Scientist: The target is a bacterial protein containing a HicB-like antitoxin domain.

Its sequence is: MKHYHINIFYSQEDEGYIADIPDLKYCSGFGLTEEEALQEVLKAKTAWLEAAEIEGKPIPEPRYKPVIYQIAS

The starting antibody Fv is: VH: QVQLVQSGAEVKKPGASVKVSCKASGYTFTGSDIHWVRQAPGQGLEWMGYISPGYGLTSYHQNFKDRVTMTRDTSISTAYMELSRLRSDDTAVYYCAREGYLDLTPTGLDIWGQGTTVTVSS VL: DIVMSQSPSSLSASVGDRVTITCKSSQSLYFSKNKKNYLAWYQQKPGKSPKLLIYWASTRASGVPDRFSGSGSGTDFTLTISSLQPEDFATYYCQQHKVGTTFGQGTKLEIK

The two are predicted to dock like this:
Amino acid sequence: MKHYHINIFYSQEDEGYIADIPDLKYCSGFGLTEEEALQEVLKAKTAWLEAAEIEGKPIPEPRYKPVIYQIAS
Amino acid sequence: QVQLVQSGAEVKKPGASVKVSCKASGYTFTGSDIHWVRQAPGQGLEWMGYISPGYGLTSYHQNFKDRVTMTRDTSISTAYMELSRLRSDDTAVYYCAREGYLDLTPTGLDIWGQGTTVTVSS
Amino acid sequence: DIVMSQSPSSLSASVGDRVTITCKSSQSLYFSKNKKNYLAWYQQKPGKSPKLLIYWASTRASGVPDRFSGSGSGTDFTLTISSLQPEDFATYYCQQHKVGTTFGQGTKLEIK
């Protein structure tokens, strides 16, 4: 199984949490909590991968890496 | 042809459980969520929750969280909803419905089962 | 839960009339990542399952006559039937699906 990175963050515009899979274009989910957003993006991932297989499109490799900075105050 | 076919009508006593099946055909079962919606006589639509058949992930409305279990058997493309500790106000038609997708975006509930009447009476 | 307020709860109209049904949500149904309003409309006739009419607030589902149209964005939405036909007398529901799912209370459209 490929293991994709998932970002979860608060969106002021949507007034809730977005979960996003950067390696899978347009693969996002929304929820009022982090857990709900995660459930939605996992649904979107399943649909994304199945649509790609049906259409014969390549499955992207998981290559996204977050960068963590130490911020001096 | 895309369709959802539900199990037949049930008559139950208070305190019992009911398990309704929903068999999908004509599409990839694991590619779409199955929602459960009920409708009491003369009333509106009440969402109960969903199951994502690929991972078996569930989300239940708070009003049903303690009494509902949604499962699936992907080998026969069938979703199940079990409601326990039945009361007379659980008398309703229970629907399963598929959440449609277009351009990887949900479209709402585009295919509905025919409904399963559950009557709870003493 | 997002609260969905649908109005009117019932109305009487004649064949050929233009009718509008409104639906208001307690928070925005617009999702910025997909640029869609997660609002759908359903028609339900007695003894039958609901039928999807409109999704993404304004997109007509396949096989739905063009006399049905949806409009609105954010929190305020409208379903319009431009010229009522005998088969259009039914109950109509709006539904949000941005955060779980909430249906409006329904609008019963009856023949006058």
């Amino acid at each position: 199984m490929k293991h994709y990175h998932i970002n979860i963050f608060y969106s002021q515009e949507d007034e809730g949490y977005i979960a996003d899979i950067p390696d899978l274009k347009y693969c996002s989910g929304f929820g009022l909590t982090e857990e709900e957003a995660l459930q939605e993006v996992l649904k979107a991932k399943t649909a994304w991968l199945e649509a790609a297989e049906i259409e014969g499109k390549p499955i992207p490799e998981p290559r996204y890496k977050p960068v963590i900075y130490q911020i001096a105050s | 042809q895309v369709q959802l076919v539900q199990s037949g009508a049930e008559v139950k006593k208070p305190g019992a459980s009911v398990k309704v099946s929903c068999k999908a055909s004509g599409y990839t079962f694991t590619g779409s969520d199955i929602h459960w919606v009920r409708q009491a006589p003369g009333q509106g639509l009440e969402w109960m929750g969903y199951i994502s058949p690929g991972y078996g992930l569930t989300s239940y409305h708070q009003n049903f969280k303690d009494r509902v279990t949604m499962t699936r058997d992907t080998s026969i493309s069938t979703a199940y909803m079990e409601l326990s500790r039945l009361r007379s106000d659980d008398t309703a038609v229970y629907y399963c419905a598929r959440e449609g997708y277009l351009d990887l975006t949900p479209t709402g509930l585009d295919i509905w089962g025919q409904g399963t009447t559950v009557t709870v009476s003493s | 839960d997002i609260v969905m307020s649908q109005s009117p709860s019932s109305l009487s109209a004649s064949v050929g009339d233009r009718v509008t049904i409104t639906c208001k949500s307690s928070q925005s149904l617009y999702f910025s990542k997909n640029k869609k309003n997660y609002l759908a409309w359903y028609q339900q006739k007695p003894g039958k399952s609901p039928k999807l009419l409109i999704y993404w607030a304004s997109t007509r589902a396949s096989g739905v006559p063009d006399r049905f149209s949806g409009s609105g964005s954010g929190t305020d939405f409208t379903l319009t039937i431009s010229s009522l036909q005998p088969e259009d007398f039914a109950t109509y529901y709006c539904q949000q699906h941005k955060v779980g799912t909430t249906f409006g209370q329904g609008t019963k459209l009856e023949i006058k």

What is the site like?

Colleague: It spans a helix, including Gln39, Leu42 and Lys43, and neighbouring strands and loops carrying Asp14, Ile18, Asp20 and Phe30. Numbering is sequential along each chain, antibody included. All structures and binding effects here are computed, and none is measured.

Scientist: What does heavy-chain G54A do in CDR-H2?

Colleague: It is predicted to be tolerated, with no gain. Glycine and alanine both merely graze target Thr46, so the added methyl group seems to have little to do. Glycine stays.

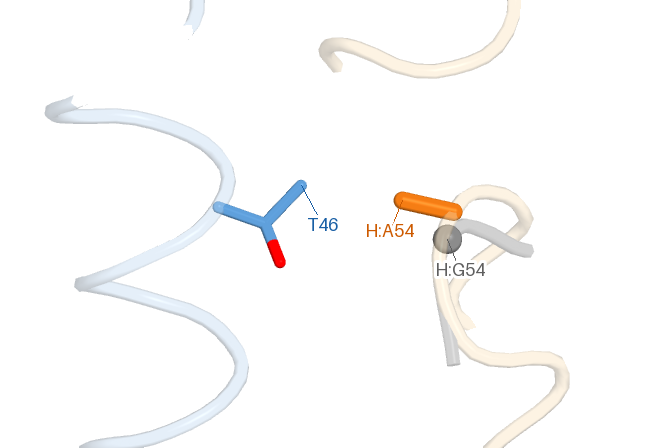
Heavy-chain G54A beside target Thr46, with the old side chain gray, the new one orange and target residues blue. Dashes in these pictures mark polar contacts in a single prediction; only those that persist from model to model count as bonds in the text.

Scientist: And heavy-chain L104G, in CDR-H3?

Colleague: Predicted binding is stronger, and this candidate becomes the working design, the basis for further comparisons. Leucine rests against target Trp48, while glycine only brushes Trp48 and Ala44. Heavy-chain Thr30 and Tyr50 lose contacts too, and heavy-chain Asp103 now sits near the similarly charged target Glu55. None of that explains the gain, though glycine may let the loop relax.

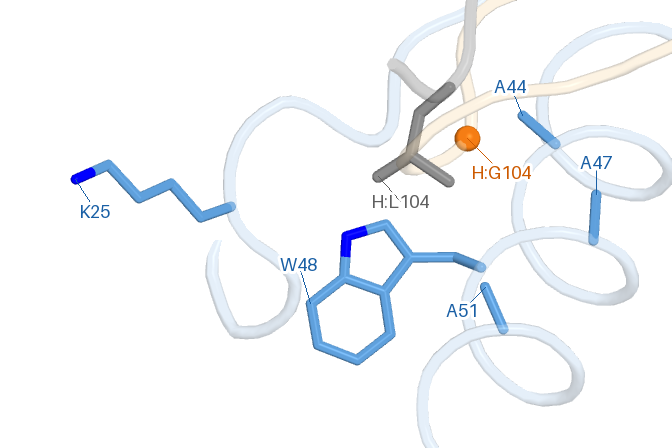
Heavy-chain L104G with target Lys25, Ala44, Ala47, Trp48 and Ala51.

Scientist: How does heavy-chain G54A fare on that background?

Colleague: It ranks about the same and is left out. Neither residue keeps a consistent contact with the target.

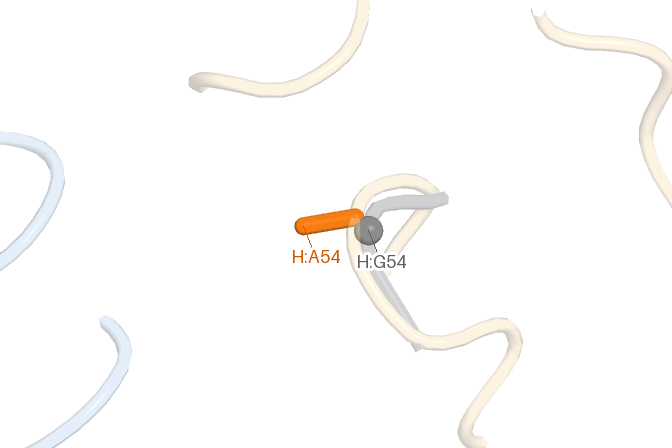
Heavy-chain G54A, with no target residue close enough to show.

Scientist: What about light-chain Y30F, in CDR-L1?

Colleague: Predicted binding is essentially unchanged. Either ring just skims target Glu13 and Asp14, suggesting that the hydroxyl contributes little. Tyrosine remains.

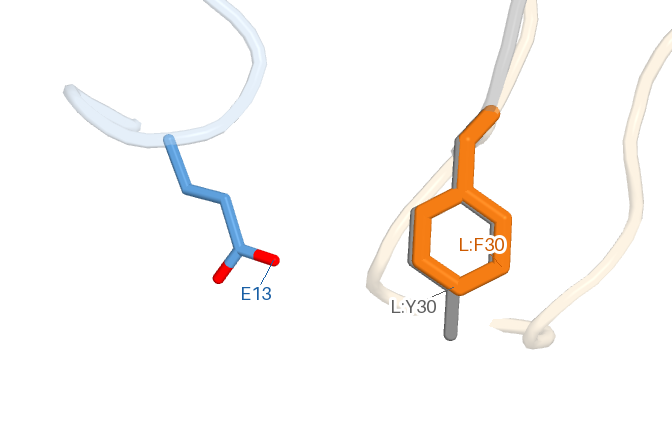
Light-chain Y30F beside target Glu13.

Scientist: And next door, light-chain L29V?

Colleague: That substitution is expected to help, and it joins the working design. Neither leucine nor valine steadily touches the target, so contacts offer no explanation. The smaller, beta-branched side chain might alter how CDR-L1 sits.

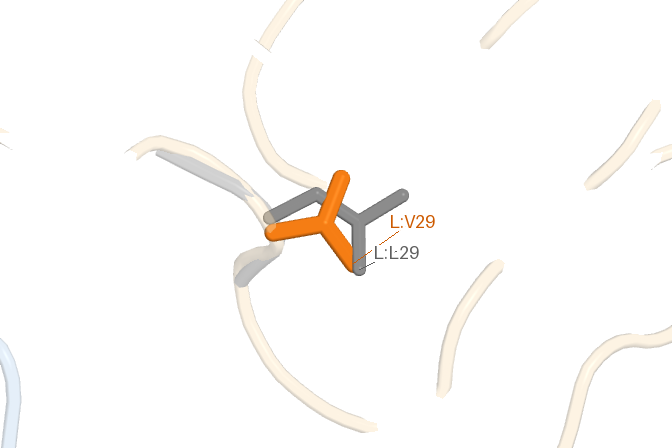
Light-chain L29V, with no target residue in range.

Scientist: With that valine in place, what does heavy-chain G54A do?

Colleague: The ranking hardly moves, so glycine is kept. The position still has no lasting target contact, with or without the methyl group.

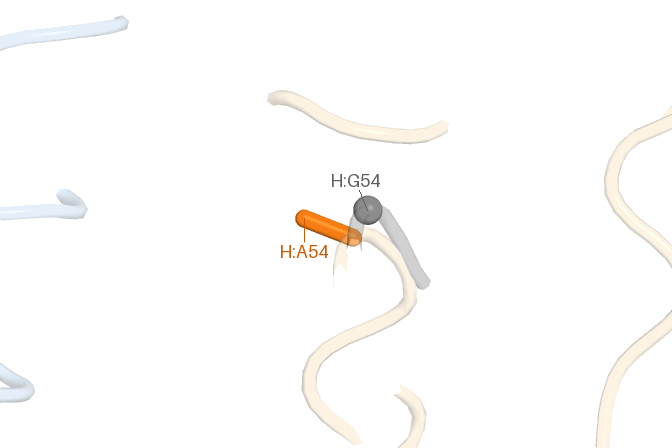
Heavy-chain G54A, with no target residue near enough to draw.

Scientist: How about heavy-chain S52K, in CDR-H2?

Colleague: The modelled interaction gets weaker, and serine stays. Serine scarcely reaches target Lys43. Lysine lies against target Gln39 and forms a salt bridge with Glu40, but also brings its positive charge close to Lys43. That repulsion may outweigh the new pairing.

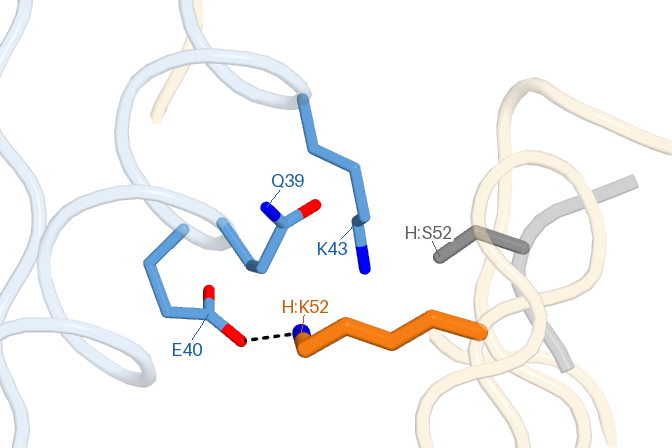
Heavy-chain S52K with target Gln39, Glu40 and Lys43.

Scientist: What happens with light-chain F31L, in CDR-L1?

Colleague: Predicted binding is much weaker, so phenylalanine is retained. Its ring covers target Asp14, Ile18, Ser28, Gly29 and Phe30, whereas leucine loses Ser28 and Gly29. Hydrogen bonds appear from heavy-chain Thr28 to target Glu50 and from light-chain Asn34 to target Ser28, but apparently cannot replace a broad, flat ring against the strands.

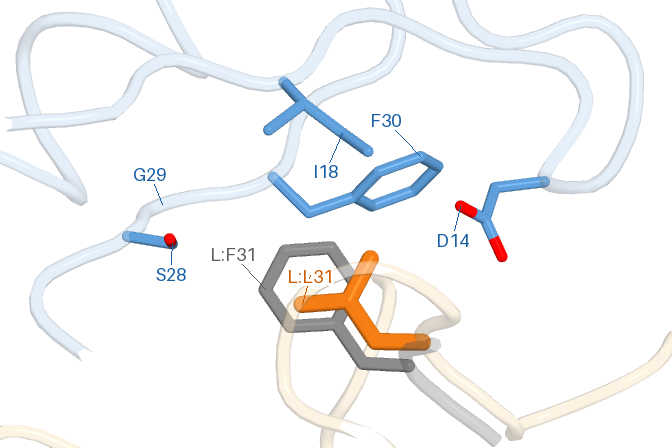
Light-chain F31L with target Asp14, Ile18, Ser28, Gly29 and Phe30.

Scientist: And heavy-chain Y101E, in CDR-H3?

Colleague: It is expected to hurt and is set aside. Tyrosine lies along target Lys43, Ala44 and Ala47, while glutamate keeps only Ala47. The salt bridge from light-chain Lys33 to target Asp20 also disappears. This alanine-lined helix face probably suits a ring better than a carboxylate.

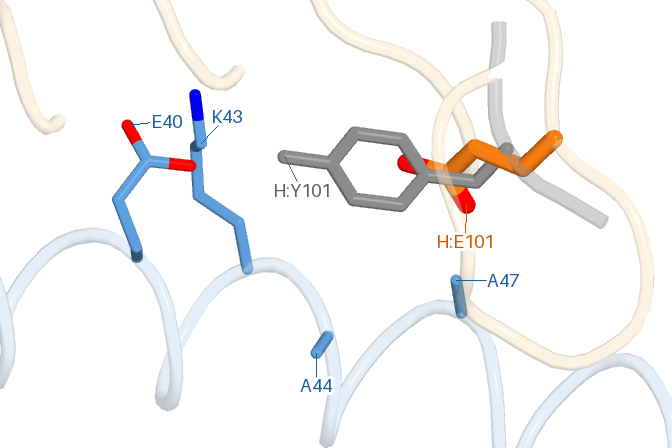
Heavy-chain Y101E with target Glu40, Lys43, Ala44 and Ala47.

Scientist: Where does light-chain K33L, in CDR-L1, rank?

Colleague: It ranks lower, so lysine stays. Both side chains fit against target Ile18, Asp20 and Ser28, but leucine cannot form the salt bridge to Asp20, which is the likely cost. Elsewhere, heavy-chain Thr28 gains a hydrogen bond to target Glu50, while heavy-chain Glu99 comes near another negative charge, target Glu40.

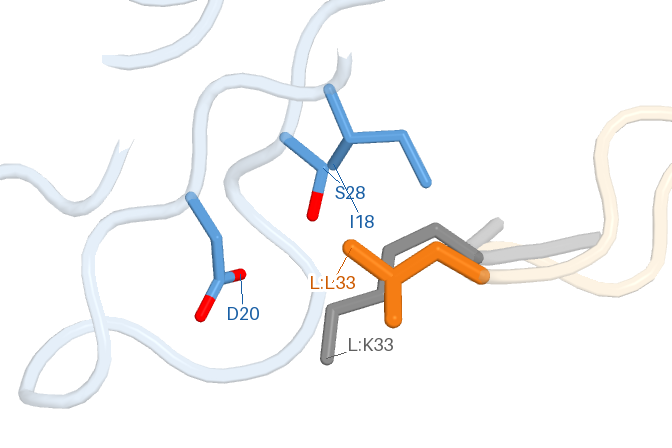
Light-chain K33L with target Ile18, Asp20 and Ser28.

Scientist: What of light-chain S32R, in the same loop?

Colleague: It is predicted to be very damaging and is not kept. Serine sits against target Glu13 and makes two hydrogen bonds to Asp14. Arginine adds a salt bridge to Glu13 but retains only the backbone bond to Asp14. The small hydroxyl's bond appears to matter more than the added charge pair.

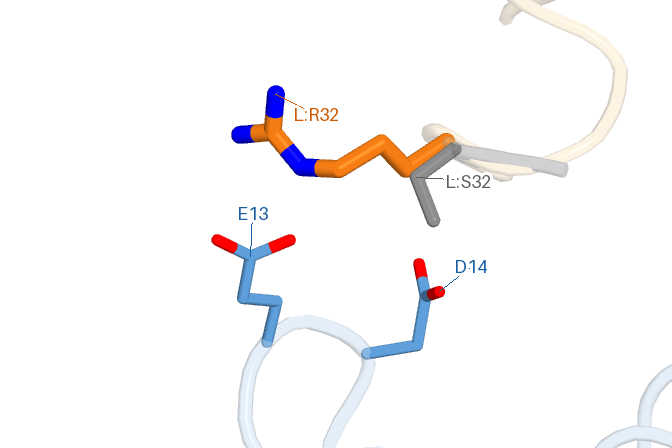
Light-chain S32R with target Glu13 and Asp14.

Scientist: How does heavy-chain S52Q compare?

Colleague: The modelled interaction gets much stronger, making this the working design. Glutamine settles against target Lys43, which serine only grazed. Heavy-chain Tyr50 also packs against that lysine, heavy-chain Tyr55 gains a hydrogen bond to target Lys45, and heavy-chain Thr28 meets target Glu50. Heavy-chain Asp103 no longer crowds target Glu55. Glutamine plausibly supplies reach without the repulsion that lysine brought.

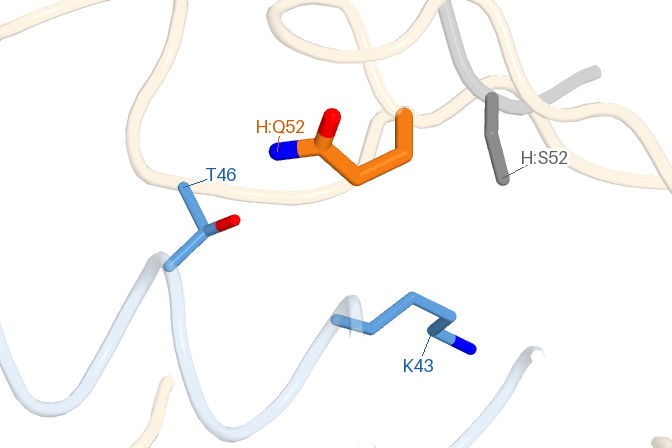
Heavy-chain S52Q with target Lys43 and Thr46.

Scientist: And light-chain S32R on this working design?

Colleague: Predicted binding is weaker, so serine remains. Arginine again gives up the side-chain hydrogen bond to target Asp14, and here it touches Glu13 without a salt bridge. Light-chain Lys33 also loses its packing against target Ser28.

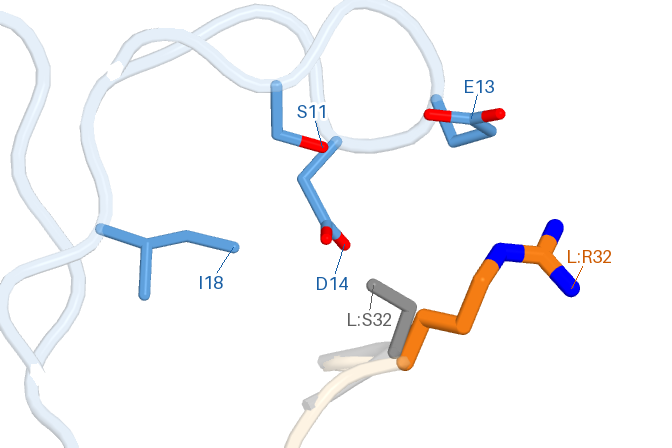
Light-chain S32R with target Ser11, Glu13, Asp14 and Ile18.

Scientist: What does heavy-chain T30L do in CDR-H1?

Colleague: This candidate ranks about level and is not carried forward. Threonine and leucine each make only glancing contact with target Thr46, so extra hydrophobic bulk seems to find little to cover.

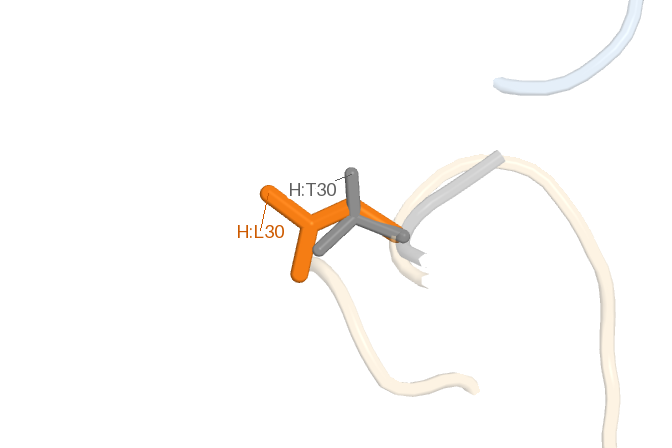
Heavy-chain T30L, with no target residue close enough to show.

Scientist: And heavy-chain L57A, in CDR-H2?

Colleague: It ranks far lower, and leucine stays. Leucine nestles against target Gln39 and Leu42, whereas alanine hardly reaches Gln39. Heavy-chain Tyr50 loses its hydrogen bond to target Gln39, and heavy-chain Tyr55 loses its contacts with target Leu42 and Lys45. Leucine may both cover the helix and brace those tyrosines.

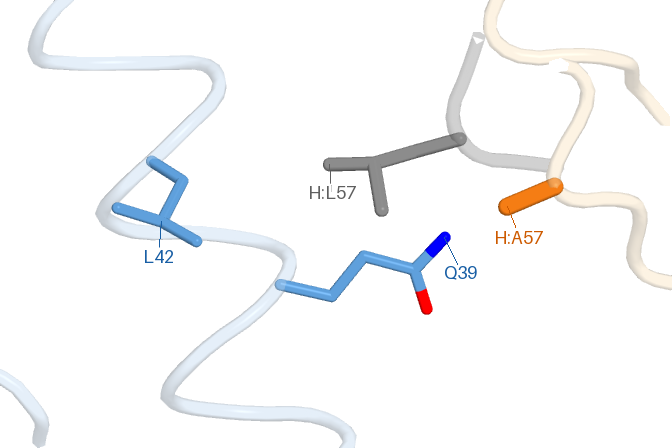
Heavy-chain L57A with target Gln39 and Leu42.

Scientist: How does light-chain S32K fare?

Colleague: The modelled interaction gets weaker, leaving the working design as it was. Lysine forms a salt bridge with target Glu13 but loses both of serine's hydrogen bonds to Asp14. As with arginine, a long cationic side chain seems a poor exchange for the hydroxyl.

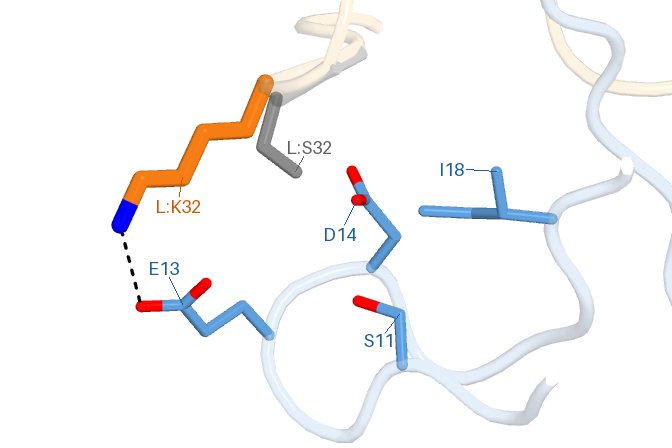
Light-chain S32K with target Ser11, Glu13, Asp14 and Ile18.

Scientist: Which candidate is best overall?

Colleague: The one with heavy-chain S52Q+L104G and light-chain L29V. It ranks far above the start, and its interface is predicted with confidence.

Its sequence is: VH: QVQLVQSGAEVKKPGASVKVSCKASGYTFTGSDIHWVRQAPGQGLEWMGYIQPGYGLTSYHQNFKDRVTMTRDTSISTAYMELSRLRSDDTAVYYCAREGYLDGTPTGLDIWGQGTTVTVSS VL: DIVMSQSPSSLSASVGDRVTITCKSSQSVYFSKNKKNYLAWYQQKPGKSPKLLIYWASTRASGVPDRFSGSGSGTDFTLTISSLQPEDFATYYCQQHKVGTTFGQGTKLEIK

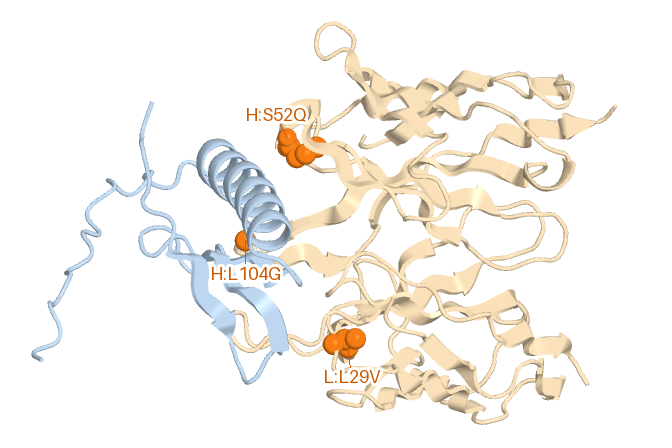
The whole final complex, with the target pale blue, the binder pale orange and side chains that differ from the start as orange spheres.

Scientist: So what does this target want from a binder?

Colleague: On the helix, the predictions favor surrounding target Lys43 with acidic and neutral partners. Heavy-chain Asp33 and Glu99 supply salt bridges, while heavy-chain Tyr50, Gln52 and Tyr101 supply packing. A substantial hydrophobic side chain, heavy-chain Leu57, covers target Gln39 and Leu42.

On the strands and loops, they favor aromatic light-chain Phe31, the small hydroxyl of light-chain Ser32 for target Asp14, and positive light-chain Lys33 for target Asp20. Light-chain Lys98 and Val99 also meet target Phe30, though no substitution tests them. The smaller heavy-chain Gly104 and light-chain Val29 are preferred for reasons the contacts leave open.

The predictions argue against placing positive charge beside target Lys43, trimming heavy-chain Leu57, giving up the rings of heavy-chain Tyr101 or light-chain Phe31, and trading hydrogen bonds to target Asp14 for a salt bridge to Glu13.